# Designing a minibinder for a Marinobacter DUF3455 domain-containing protein

The target is a DUF3455 domain-containing protein from Marinobacter.

Target sequence: MKKMPIFAGLTCALALSGCSTLDNMMSDGFSQSELPAAIQVPAGNSVAMIGTVENGNVAWVCAQQDNGRYDWKFAGPSANLMDASGEQLGSYYGPPATWESVDGSKVTGKQLATAPAGEGNIPMQLVKANPAMGQGAMSGVTYIQRINLNGGKAPAGGCTAMAEGRRYISGYTADYVFWKAM

Starting binder sequence: QLSPEEQQELDDARARRRYSEEMAFYKRQYEEAVRSGASEEKQQLLLDIIEELLLAYKNPSNPPSSQY

All structures and outcomes here are computed predictions, plausible but unverified by experiment.

## F25R

What happens when arginine replaces F25 in the binder's first helix?

Result: Predicted binding is sharply reduced. F25 rests against target A132 and M133, whereas the mutant has no reliable docking position. A positive charge may be unwelcome near target K106.

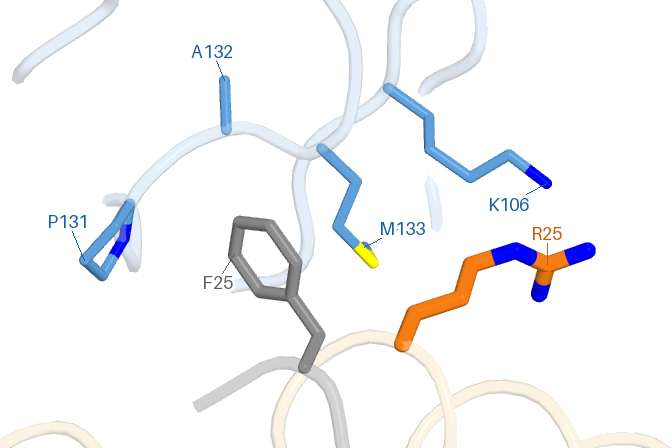
F25R near target K106, A132 and M133, with the old side chain gray, the new one orange and target residues blue. The close-ups each come from a single predicted structure, whose polar contacts are dashed; the discussion ignores those that don't recur across predictions.

## I49N

Can asparagine stand in for I49 in the second helix?

Result: The mutant badly underperforms the starting design in silico. I49 packs against target N130, and with asparagine the model cannot place the binder confidently. The site probably needs nonpolar bulk, although asparagine's poor fit to helices could also contribute.

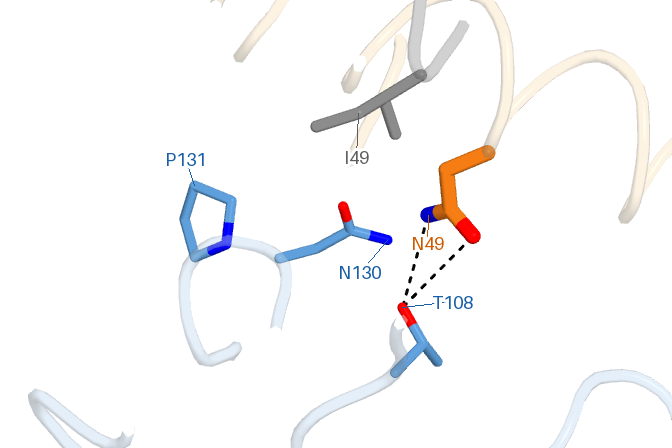
I49N near target T108, N130 and P131.

## A15K

How does lysine fare at position 15 in the first helix?

Result: A15K is expected to reduce affinity greatly. Alanine only grazes target P95, yet the mutant yields no dependable complex. Such a light contact may mark a place with little room for a long, charged side chain.

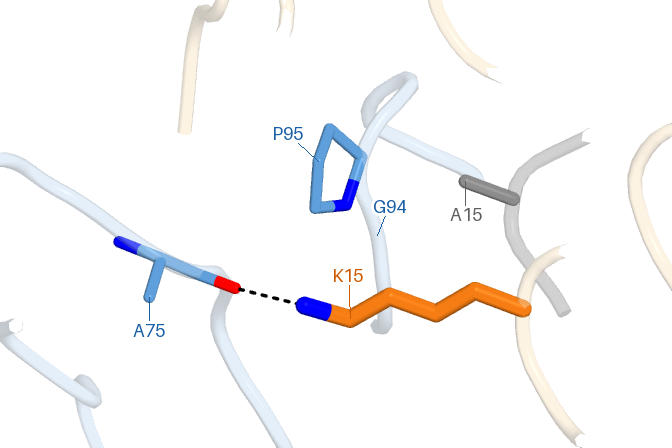
A15K near target A75, G94 and P95.

## Y68Q

What does glutamine do at the very end of the binder's tail?

Result: Predicted binding is essentially unchanged, so the starting design remains the current lead. Y68 lies against target F74 and A97, and its backbone hydrogen-bonds to target R146. Glutamine keeps only the F74 contact. Elsewhere, binder E22 and S66 reach target T108 and K110, while binder Q7 leaves target R167; these shifts may balance out.

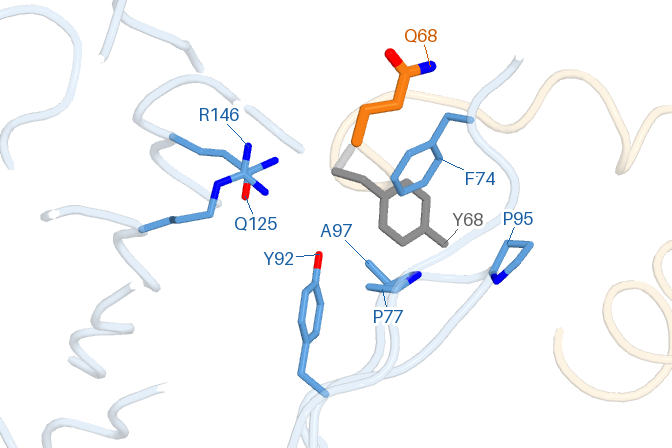
Y68Q near target F74, A97 and R146.

## R18I

What if isoleucine replaces R18 in the first helix?

Result: Predicted binding is severely reduced. R18 lies along target Y93 and P96 and hydrogen-bonds to the backbone of target P95. Isoleucine is shorter and cannot make that side-chain bond, which may explain why no convincing binding mode emerges.

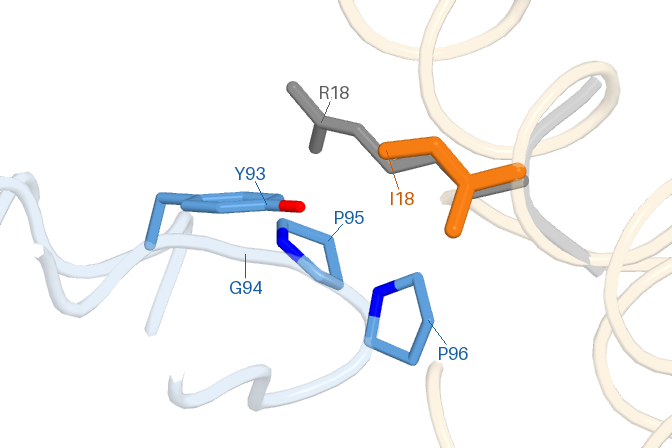
R18I near target Y93, P95 and P96.

## R18L+Y26E

How do leucine at 18 and glutamate at 26 behave together in the first helix?

Result: This pair underperforms by a wide margin in silico. Leucine still touches target P96 but loses target Y93 and the bond to P95. Y26 packs against target N130 and P131 and bonds to the P131 backbone, while glutamate merely brushes them. New contacts, including binder E22 with target T108, apparently cannot compensate. Either substitution could be responsible, though R18I casts suspicion on position 18.

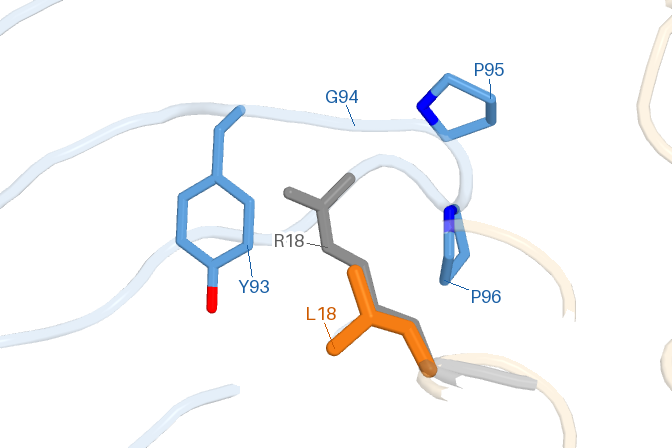
R18L near target Y93, P95 and P96.

## Q29M+Q67W

What follows from methionine at 29 in the first helix and tryptophan at 67 in the tail?

Result: The pair is expected to enhance affinity and becomes the current lead. Q29 hardly reaches target P131, but methionine settles against it. Tryptophan lies on target P95 and P96, and the backbone bond to target Q125 passes from binder position 67 to 68. Binder S66 also pairs its backbone with that of target Q111. Covering proline rings with nonpolar groups plausibly helps, but this mutant cannot separate the two substitutions.

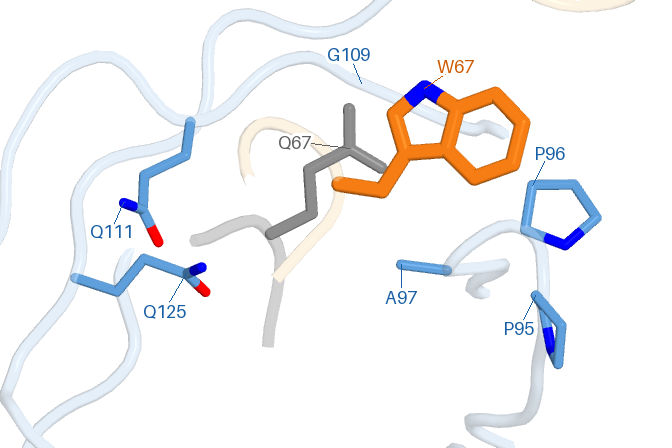
Q67W near target P95, P96, Q111 and Q125.

## F25D

What does aspartate do at position 25 of the first helix?

Result: Predicted binding is improved, and F25D joins the current lead. Aspartate keeps the contact with target M133 and gives up A132, while binder E22 gains packing on target P96 and a hydrogen bond to T98. A smaller side chain may let the helix settle differently. The contrast with F25R, tested on an earlier design, also suggests that negative charge suits the neighborhood of target K106, although no salt bridge appears.

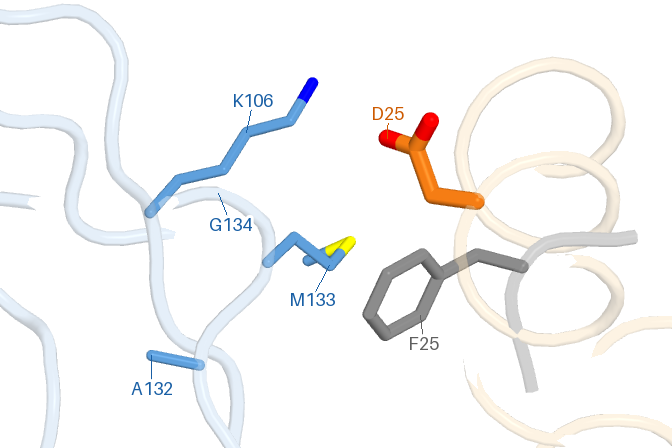
F25D near target K106, A132 and M133.

## E22I+P63M

What is the effect of isoleucine at 22 in the first helix with methionine at 63 in the tail?

Result: The mutant underperforms the current lead in silico and is set aside. Isoleucine retains target P96 and M133 and adds T108, but forfeits glutamate's hydrogen bond to T98. Methionine extends proline's contact with target P95 to P96, while binder W67 slips off P95. The lost bond or a less constrained tail could each explain the decline.

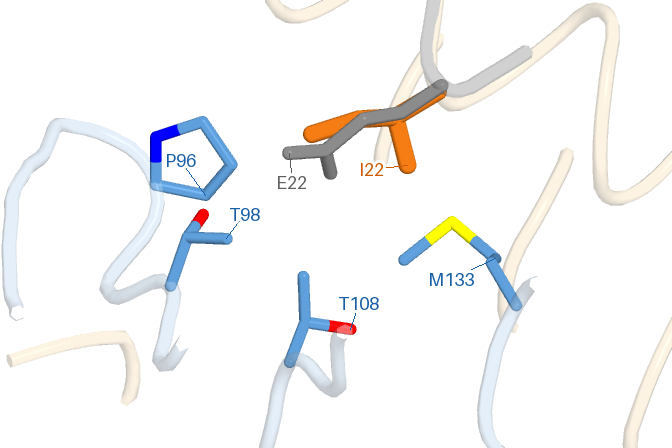
E22I near target P96, T98, T108 and M133.

## E22Y

And what about tyrosine alone at position 22?

Result: E22Y outperforms the current lead in silico and takes its place. Glutamate touches target P96 and M133 and bonds to T98. Tyrosine preserves all of this, adds a hydrogen bond to target Y93, and packs against T98, K106 and T108. A broad ring tipped with a hydroxyl seems well matched to this partly polar, partly nonpolar surface.

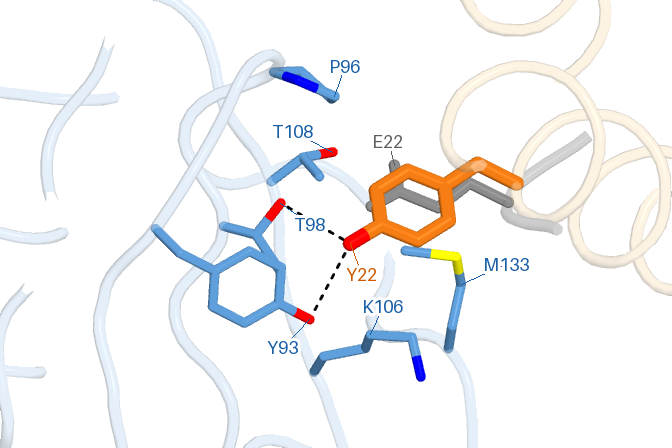
E22Y near target Y93, P96, T98, K106, T108 and M133.

## M29Q

What happens if position 29 returns to glutamine?

Result: Predicted binding holds steady, and the current lead keeps methionine. Packing against target P131 and M133 gives way to a hydrogen bond with the backbone of target A132, and binder E21 gains a salt bridge to target K106. This hints that Q67W drove the earlier paired gain, though the design has changed since then.

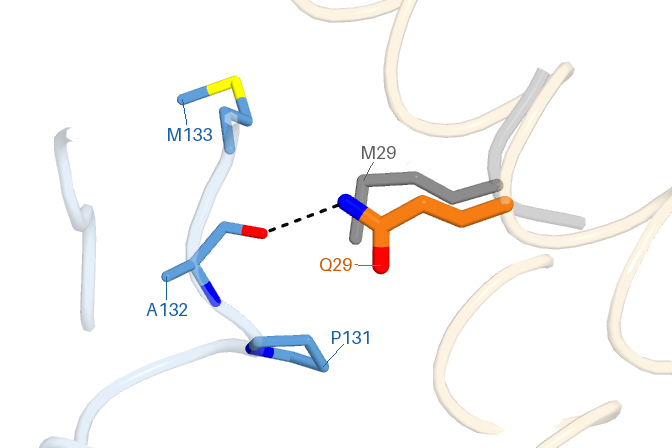
M29Q near target P131, A132 and M133.

## Q7M

How does methionine compare with Q7, early in the first helix?

Result: No appreciable change in affinity is expected, and Q7 stays. Both side chains lie against target R167, so the contact probably does not depend on glutamine's amide.

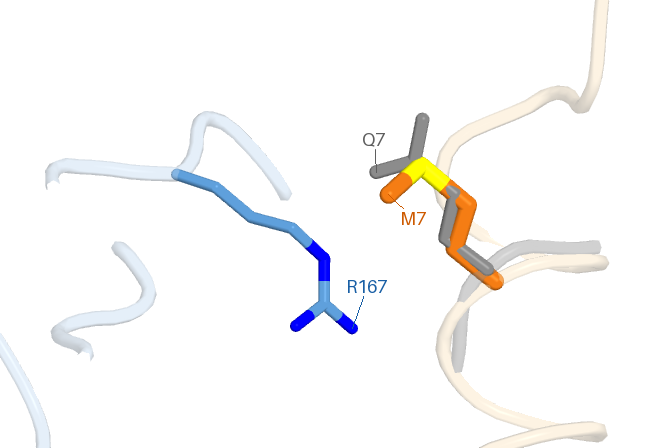
Q7M near target R167.

## R18K

Can lysine take over from R18 in the first helix?

Result: Predicted binding is reduced, so arginine is retained. R18 packs along target Y93, G94 and P96 and bonds to the P95 backbone; lysine only skims this patch. Binder Y68 also loses target P77, P95 and A97. Charge alone appears insufficient, pointing to the reach and hydrogen bonding of arginine's flat guanidinium group.

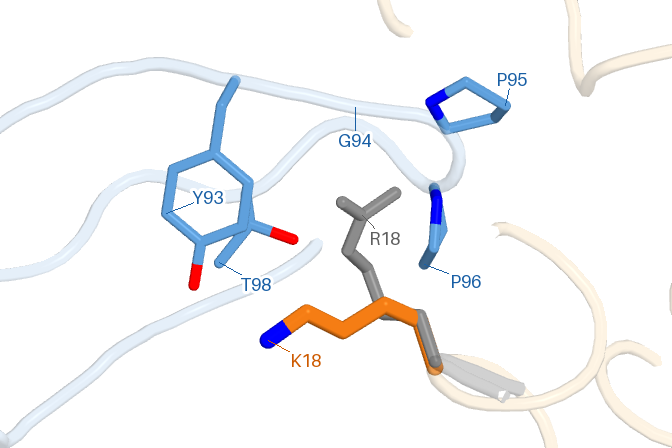
R18K near target Y93, G94, P95 and P96.

## Y68V

What if the tail ends in valine?

Result: The mutant performs on a par with the current lead in silico and is not adopted. Y68 now touches target F74, P77, P95 and A97 and bonds to the A97 backbone. Of these, valine retains only F74, but it reaches target Q111 and preserves the backbone bond to Q125. Tyrosine's wider footprint seems dispensable.

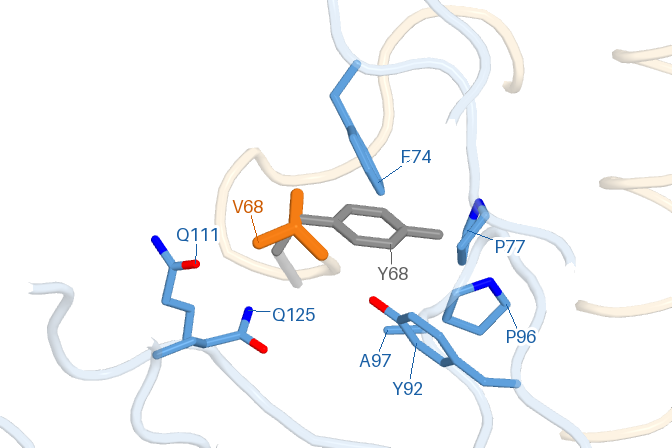
Y68V near target F74, P77, A97, Q111 and Q125.

## Y68Q

How does glutamine at 68 behave in the current lead?

Result: Predicted binding is again about the same, and Y68 remains. Glutamine keeps target F74 but sheds tyrosine's other contacts, its backbone bonding to target Y92 instead of Q125. Binder W67 leaves target P95 and gains a backbone bond with A97. The tail appears able to adopt several comparable arrangements.

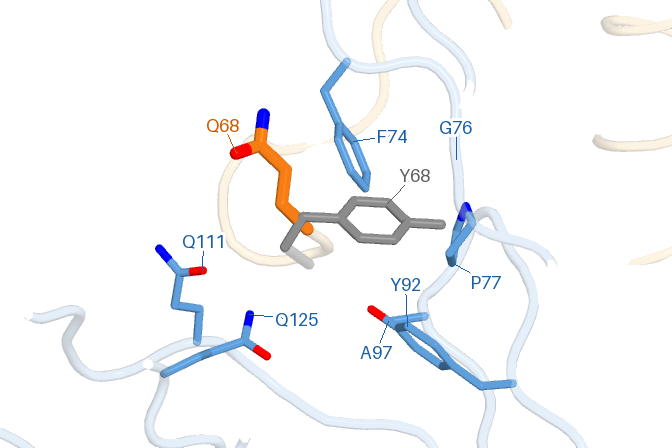
Y68Q near target F74, Y92, A97 and Q125.

## Y26F

What does removing the hydroxyl from Y26 in the first helix do?

Result: Affinity is expected to stay level, and the current lead is unaltered. Phenylalanine still packs against target M133 but loses tyrosine's hydrogen bonds to target T108 and the P131 backbone. Those bonds may contribute little beyond replacing bonds to water.

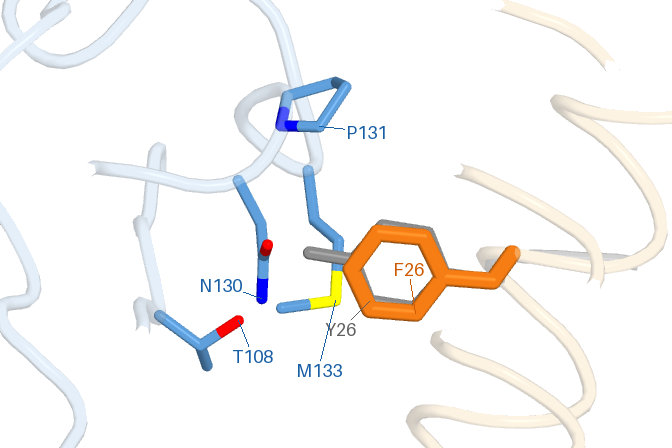
Y26F near target T108, P131 and M133.

## What this target wants

The best design carries E22Y+F25D+Q29M+Q67W. It far outperforms the starting design in silico, with a confidently modelled interface.

Final binder sequence: QLSPEEQQELDDARARRRYSEYMADYKRMYEEAVRSGASEEKQQLLLDIIEELLLAYKNPSNPPSSWY

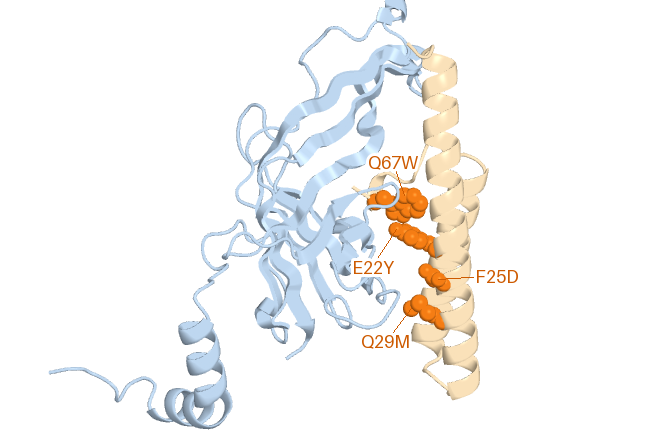
The final complex, with the target pale blue, the binder pale orange and side chains that differ from the start as orange spheres.

The predictions favor a binder that covers the target's Y93–P96 and N130–M133 stretches. Binder position 18 does best as arginine, bonding to the backbone of target P95. Position 22 favors tyrosine, which spans both stretches and bonds to target Y93 and T98. Position 25 prefers small, acidic aspartate, and position 49 prefers nonpolar isoleucine against target N130. Tryptophan at 67 probably helps by covering target P95 and P96, though it is never tested alone.

Binder position 26 accepts either tyrosine or phenylalanine, and positions 7, 29 and 68 tolerate both polar and nonpolar options. Binder Y19 also covers target P95 and P96, and binder D11 and E52 form salt bridges with target R167 and K110, but their importance is untested.

The predictions argue against lysine at binder position 15, arginine at 25, asparagine at 49, and replacing R18, even with another positive charge. R18L+Y26E and E22I+P63M are also disfavored as pairs.